Q: The target is an Imm5 domain-containing immunity protein from Bacillota: MITKCKERHRMQSLPAELSNILNLAYEAMIAHPQHDLNLGYRRLIYEQLDPGTDIPPQKERDGLKRRVNLAILAAEKVLPFWEKVYPGNGLPQRCLQLARQVLHGQVDDNEAWKQRDLLWAKLVEMGNEDRENQAVQGAGFSAVQVLTAVLRDERFDPGQIDLNLTDADINPDEMDSAFFAAAAYADGAVWDDASDSGKRREFWEWWLKEAAPMVWGTLQNMTS

The starting nanobody, numbered sequentially, is: QVQLQESGGGLVQAGGSLRLSCAASGSIFSIEQMGWYRQAPGKEREFVAGINSPGFRIYADSVKGRFTISRDNDTVYLQMNSLKPEDTAVYYCAAIVWPRGGWLGMRMYWGQGTQVTVSS

Here is the predicted structure of the unmutated complex.
């Protein structure tokens, strides 16, 4: 009885800096006219998923595992939109499987990059024929970008991150899984007039209050 | 809006070399991938080589070690060495381009193709 309560409480225990940044990002998202979460805030959160500089070197991949797991949660959140339209097409699940295999050293980077580029090209080709189904296409791109995240894992100096940086300021291949998932959930990106900003708020609230805390707690339990 | 222009095809003897090039032009914000596909008579179009935005290069197993892809800005090249008769095909340039807009503005574009014929 007491052990189960303590285990649930421990899964919600976050480092103070991560907790503070999640609260800051939440307030910024709520204040945003379209309820978007700027790329700068997401980059800062990703960097705070690393263990600290005083953590043993054998845990250096924990940050990558947490960032990839957070990307997986985002892609999985919107997978039902894909499955409703393409119930026999396993493209997103293939992307997630490859990402896990790469993360665990089971597929070499060259083969994974080849598969990632072919899957990306397939998604773009499918989108040429069905441009009006943004939820489905966003779900597909979100899943491919999980694989990109494990292969690229671009890192940023937290002291240099511009919190005003948006997804419109970067190249499309730099957009993360969460961007595409939020756009799928809102039926459009933040710059699309027809997108649903109420749904975008729901997605970012879940991402900030549930998904990000979960990947911290889950990895802590698995690695101990 | 975006055009791909291939050049460099032709007739060559087995063991020879050719260099294909493809220039992308038009309303381009960014190019996520460029690559080459080929189609022999009576066969399905197949992937040959690709290069993505970070510069990672991929090759079909059938051309590894003989073909080299490279990119300079909006132009992609395919250096084809040690050519074999089975390399005979129409070679198509392909590019995935973000012309700016919502995420659904990204499109795949194709060139008209260039014939490569390898005689024995």
């Amino acid at each position: 009885m007491i052990t189960k309560c303590k285990e649930r409480h421990r899964m919600q225990s976050l480092p103070a800096e991560l907790s503070n940044i999640l609260n800051l990002a939440y307030e910024a998202m709520i204040a945003h006219p379209q309820h978007d979460l700027n790329l700068g805030y997401r980059r800062l959160i990703y960097e705070q998923l690393d263990p600290g500089t005083d953590i043993p070197p054998q845990k250096e991949r924990d940050g990558l595992k947490r960032r990839v797991n957070l990307a997986i949660l985002a892609a999985e959140k919107v997978l039902p939109f894909w499955e409703k339209v393409y119930p026999g097409n396993g493209l997103p699940q293939r992307c997630l499987q490859l990402a896990r295999q790469v993360l665990h050293g089971q597929v070499d980077d060259n083969e994974a990059w080849k598969q990632r580029d072919l899957l990306w090209a397939k998604l773009v080709e499918m989108g040429n024929e069905d441009r009006e189904n943004q939820a489905v296409q966003g779900a597909g791109f979100s899943a491919v970008q999980v694989l990109t995240a494990v292969l690229r894992d671009e890192r940023f100096d937290p002291g240099q991150i511009d919190l005003n940086l948006t997804d419109a300021d970067i190249n499309p291949d730099e957009m993360d899984s969460a961007f595409f998932a939020a756009a799928a959930y809102a039926d459009g990106a933040v710059w699309d007039d027809a997108s649903d900003s109420g749904k975008r708020r729901e997605f970012w609230e879940w991402w900030l209050k549930e998904a990000a805390p979960m990947v911290w707690g889950t990895l802590q339990n698995m690695t101990s | 809006q975006v055009q791909l222009q291939e050049s460099g095809g032709g007739l060559v003897q087995a063991g020879g070399s050719l260099r294909l090039s493809c220039a992308a032009s038009g309303s381009i914000f960014s190019i996520e991938q460029m690559g080459w596909y080929r189609q022999a008579p009576g066969k399905e179009r197949e992937f040959v080589a690709g290069i993505n935005s970070p510069g990672f290069r991929i090759y079909a197993d059938s051309v590894k070690g003989r073909f080299t892809i490279s990119r300079d800005n909006d132009t992609v090249y395919l250096q084809m060495n040690s050519l074999k008769p089975e390399d005979t095909a129409v070679y198509y340039c392909a590019a995935i381009v973000w012309p700016r807009g919502g995420w659904l503005g990204m499109r795949m574009y194709w060139g008209q193709g260039t014939q490569v014929t390898v005689s024995s």

A: All structures and binding outcomes here are computed, not measured.

Q: How does G105S, in CDR3, alter the way the binder recognises the target?

A: Predicted recognition improves. Neither glycine nor serine makes a steady target contact here, so contacts don't explain it; serine may restrict the loop's flexibility. This mutant becomes the reference, the best design so far.

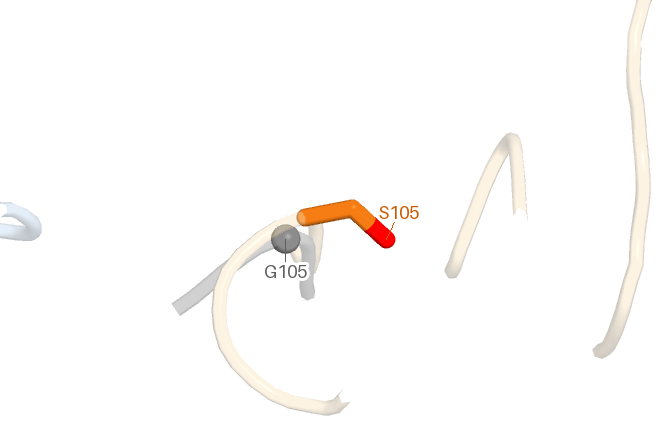
G105S, with no target residue close enough to draw; close-ups show old side chains gray, new ones orange and target residues blue. Each close-up shows one of several predicted models, with close polar atoms joined by dashes; the discussion ignores those that don't recur across predictions.

Q: What happens to binding if we go with W103R/M106F, both in CDR3?

A: It is predicted to improve. Trp103 lay against a largely hydrophobic target patch including Phe141, Phe179 and Phe180. Arg103 instead forms a salt bridge with the target's Asp192 and hydrogen-bonds to its Asp187 backbone. Like methionine, Phe106 touches the target's Trp120 and Phe141, but it also reaches Phe180. Charge pairing and aromatic packing may both help, and the pair joins the reference.

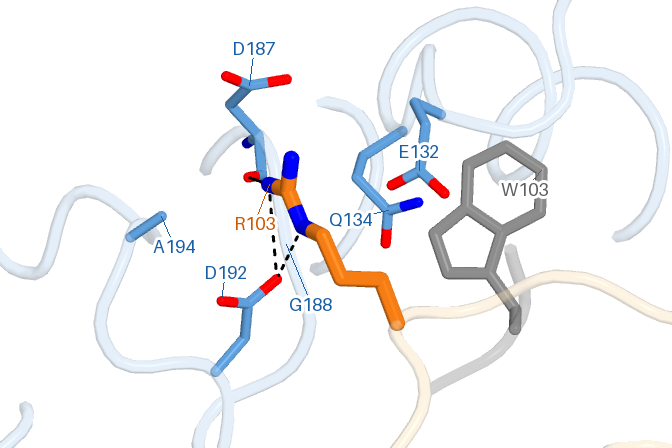
W103R, old binder overlaid on the new pose, near target Gln134, Asp187 and Asp192.

Q: What happens to affinity when E32Y/R107M is introduced?

A: Predicted affinity falls sharply. In CDR1, Tyr32 still touches the target's Trp120 and Asp173 but loses glutamate's salt bridge to Arg116. In CDR3, Met107 keeps contact with the target's Arg131 without arginine's like charge. Any relief from repulsion appears insufficient.

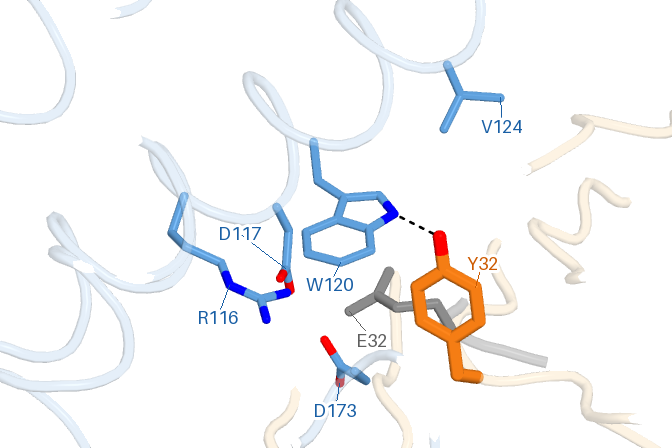
E32Y near target Arg116, Trp120 and Asp173.

Q: If we make R103A/F106I, do we lose affinity?

A: Yes, predicted affinity drops steeply. Ala103 touches the target's Trp191 but cannot keep the Asp192 salt bridge or the Asp187 hydrogen bond. Ile106 trades the target's Phe180 for Val124. Either mutation could be responsible.

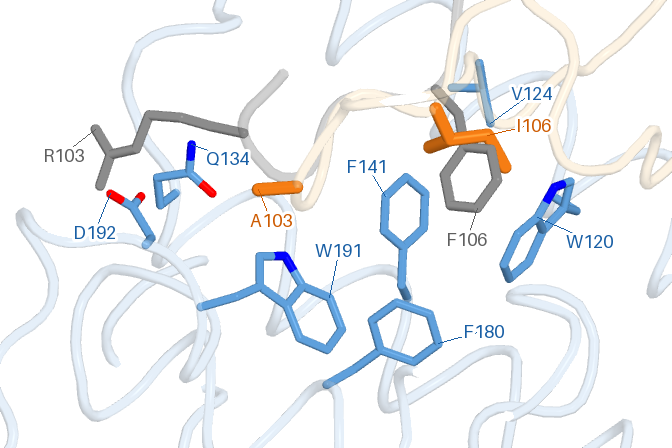
R103A/F106I near target Trp120, Phe141, Phe180 and Asp192.

Q: Is E32L/F106S an improvement over the reference?

A: No, it's predicted to be a large step backward. No reliable pose emerges, so the new contacts are unknown. Leucine cannot pair with the target's Arg116, and small, polar serine seems ill suited to the aromatic patch Phe106 occupies.

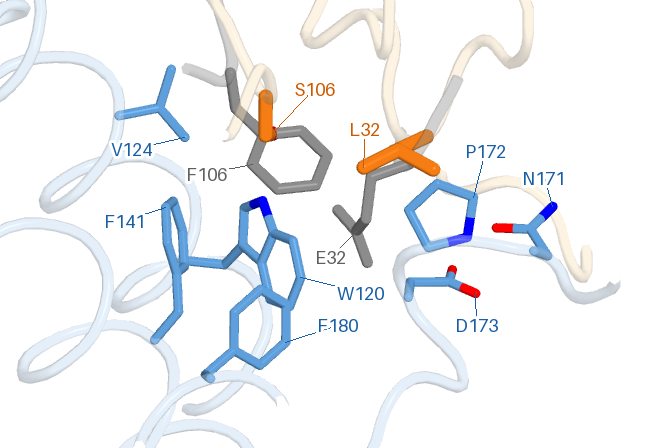
E32L/F106S near target Trp120, Phe141 and Asp173.

Q: How does F56R, in CDR2, alter recognition?

A: Modelled recognition worsens greatly. Phe56 rests against the target's Asn110 and Trp113, while arginine retains only Trp113. A flat, neutral ring probably suits this surface better than a flexible, charged chain.

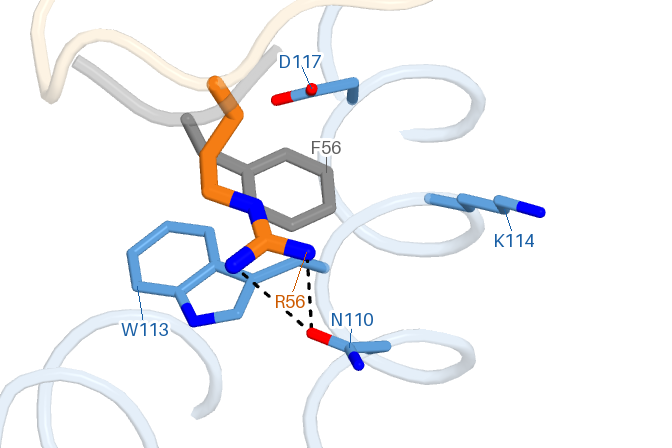
F56R near target Asn110 and Trp113.

Q: What happens to binding with E32D/R107T?

A: It is predicted to get much weaker. Asp32 keeps the salt bridge to the target's Arg116 and hydrogen-bonds to Trp120, but its charge sits near Asp173. Thr107 loses the target's Arg131 and only grazes Val124. Keeping that salt bridge is apparently not enough.

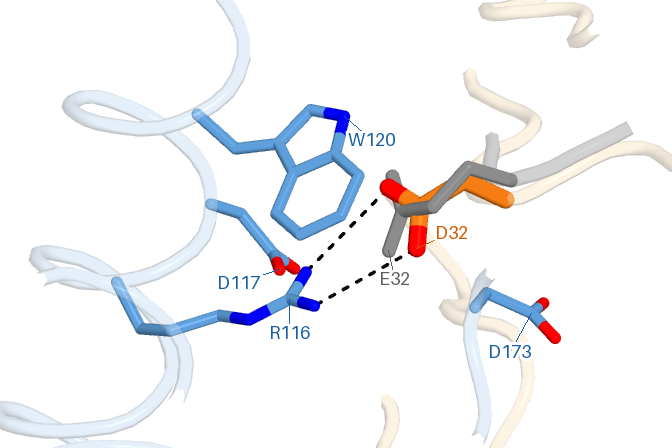
E32D near target Arg116, Trp120 and Asp173.

Q: What happens to affinity with F106I alone?

A: Computed affinity falls sharply. Isoleucine keeps the target's Trp120 and Phe141 and adds Val124, but loses Phe180. This mutation suffices for a large loss even with Arg103 present, suggesting that the ring's shape matters beyond hydrophobicity.

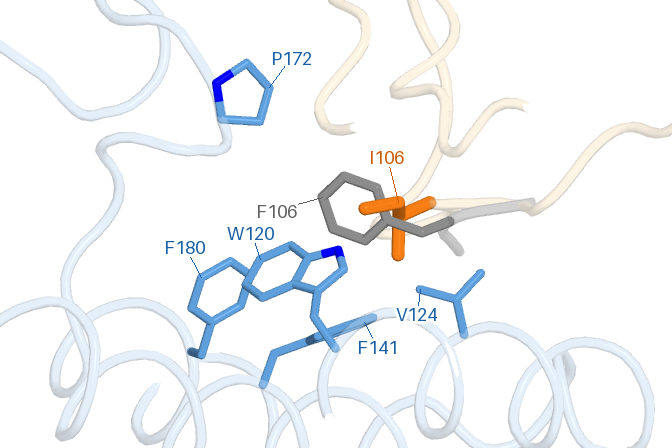
F106I near target Trp120, Val124, Phe141 and Phe180.

Q: If we make E32T/N52R, do we lose affinity?

A: Yes, a great deal in the prediction. Thr32 gives up the target's Arg116 and Trp120, keeping Asp173. In CDR2, Arg52 turns asparagine's hydrogen bond with the target's Asp117 into a salt bridge and touches Trp113, but approaches the positive Arg116 and Arg152. The two effects can't be separated.

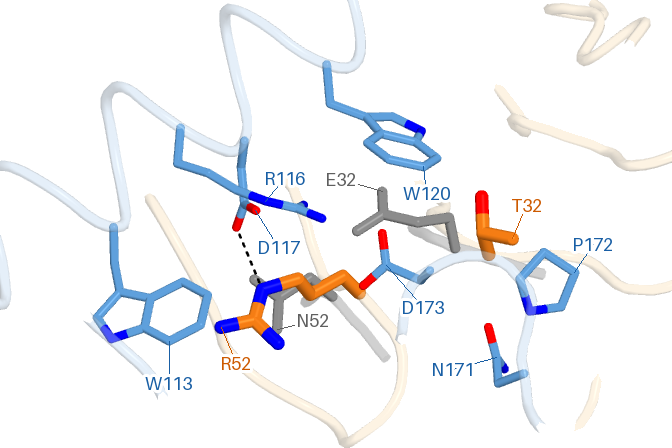
E32T/N52R near target Trp113, Arg116, Asp117 and Asp173.

Q: Does S105R/F106L improve on the reference?

A: No, it's predicted to be far worse, and its placement is too uncertain to read contacts. In the reference, Ser105 lies against the target's Arg131, which might repel an arginine. Leucine also removes the ring at binder position 106.

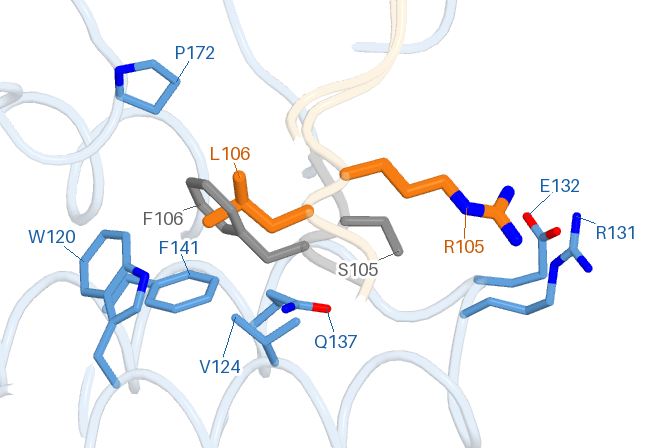
S105R/F106L near target Trp120, Arg131 and Phe141.

Q: How does F106V alter recognition?

A: Predicted recognition deteriorates badly. Like isoleucine, valine touches the target's Trp120, Val124 and Phe141 but misses Phe180. The binder's Trp98 picks up contacts with these aromatic residues, apparently without making up for phenylalanine.

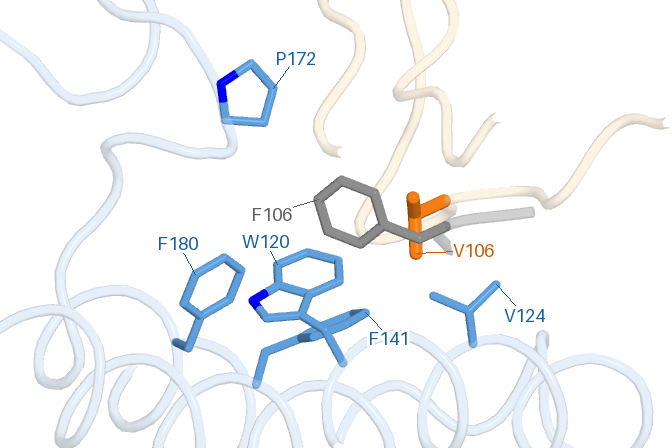
F106V near target Trp120, Val124, Phe141 and Phe180.

Q: What happens to binding if we go with L104N/F106A?

A: It weakens greatly in the prediction. In CDR3, Leu104 touched the target's Gln137 and Phe180, with a backbone hydrogen bond to Gln134. Asn104 only brushes the target, around Trp191, and Ala106 scarcely reaches its Val124 and Phe141. Lost hydrophobic packing is the likely cost.

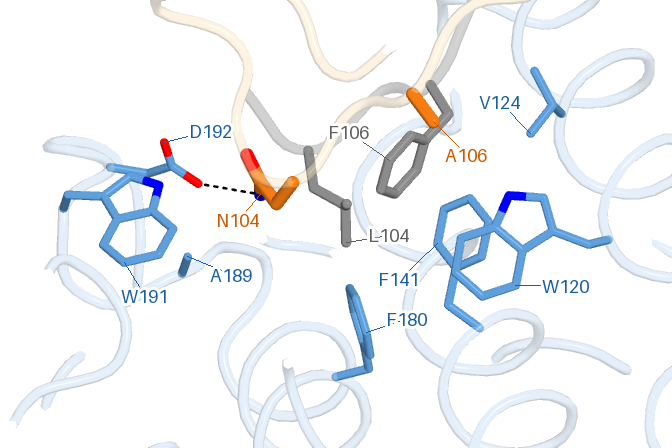
L104N/F106A near target Phe141, Phe180 and Trp191.

Q: What happens to affinity when E32I/F106L is introduced?

A: Predicted affinity is much lower. Ile32 stays against the target's Trp120 and Asp173 but cannot pair with Arg116. Leu106, like the other branched replacements, reaches the target's Val124 instead of Phe180. Both may contribute.

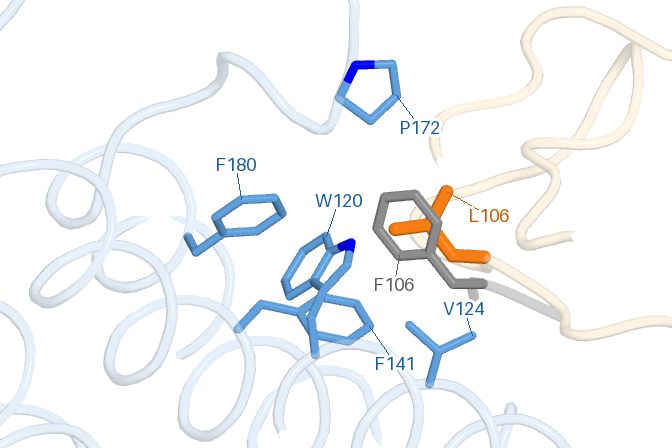
F106L near target Trp120, Val124, Phe141 and Phe180.

Q: If we make S53D/L104F, do we lose affinity?

A: Yes, predicted affinity falls. In CDR2, Ser53 hydrogen-bonded to the target's Asp173, whereas aspartate puts negative charge beside Asp173 and Glu174. Phe104 spreads onto the target's Gly138 and Ala183 but loses the backbone hydrogen bond to Gln134. Repulsion is a plausible cause, though neither mutation is isolated.

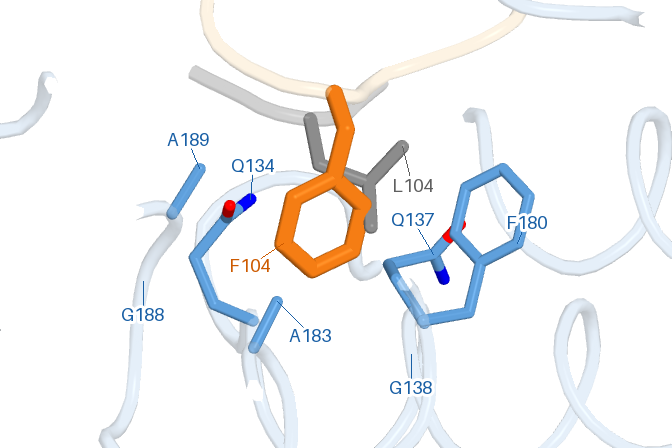
L104F near target Gln134, Gln137, Phe180 and Ala183.

Q: Is S105T an improvement over the reference?

A: No, it's predicted to be on par. Serine rests against the target's Arg131, while threonine lightly touches Arg131 and Gln137. Either small hydroxyl side chain seems acceptable, and the reference keeps serine.

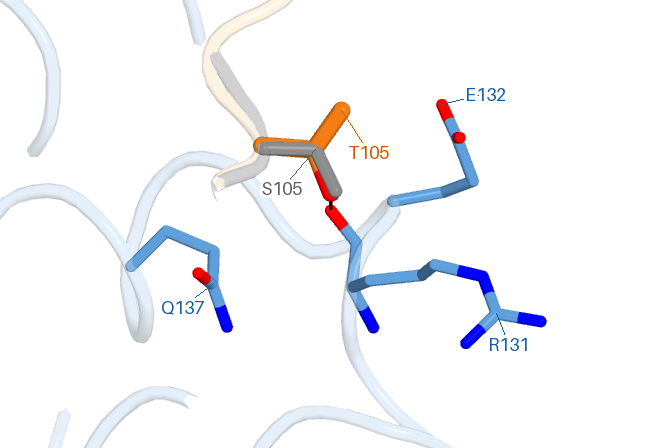
S105T near target Arg131, Glu132 and Gln137.

Q: How does N52R/W98A alter recognition?

A: Predicted recognition improves, and this mutant becomes the reference. Arg52 again replaces a hydrogen bond to the target's Asp117 with a salt bridge and touches Trp113, despite nearby Arg116 and Arg152. In CDR3, Ala98 keeps the target's Pro172 but gives up tryptophan's contacts with Met175, Phe179 and Trp191.

The pose shifts. The binder's framework Arg45 gains a salt bridge to the target's Glu125, and its Phe47 meets Leu118. The binder's Glu32 loses the Arg116 salt bridge and hydrogen-bonds to Trp120. Removing the bulky tryptophan may permit this arrangement, but since N52R also appears in a losing mutant, and neither mutation is tried alone, credit goes to the pair.

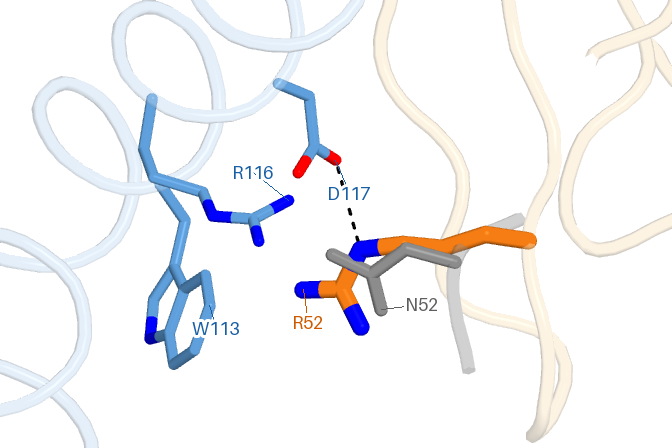
N52R near target Trp113, Arg116 and Asp117.

Q: Which design is best overall?

A: The N52R/W98A/W103R/G105S/M106F mutant, predicted to bind far better than the start, with a confidently modelled interface: QVQLQESGGGLVQAGGSLRLSCAASGSIFSIEQMGWYRQAPGKEREFVAGIRSPGFRIYADSVKGRFTISRDNDTVYLQMNSLKPEDTAVYYCAAIVAPRGGRLSFRMYWGQGTQVTVSS

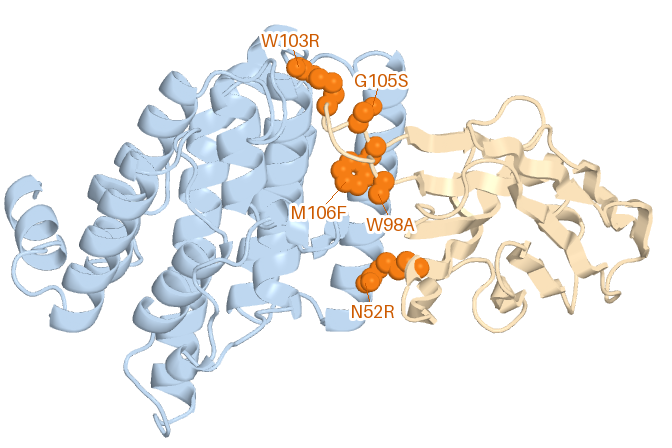
The final complex, target pale blue and binder pale orange, with side chains that differ from the start as orange spheres.

Q: What does this target want from a binder?

A: The predictions most clearly favor aromatic rings at two binder positions: Phe106 against the target's Trp120, Phe141 and Phe180, and Phe56 against its Trp113. Single mutations at either cost heavily. They also favor small, polar serine or threonine at binder position 105.

With evidence only from paired mutations, they favor Arg103 facing the target's Asp192, hydrophobic Leu104 beside its Phe180, and Arg52 facing its Asp117 when combined with a small Ala98. Binder Glu32 is worth keeping: every mutant replacing it fares much worse, although each carries another mutation and the final pose lacks its Arg116 salt bridge.

The predictions argue against branched or small side chains at binder position 106, arginine at 56 and, more tentatively, an acid at 53 beside the target's Asp173 and Glu174.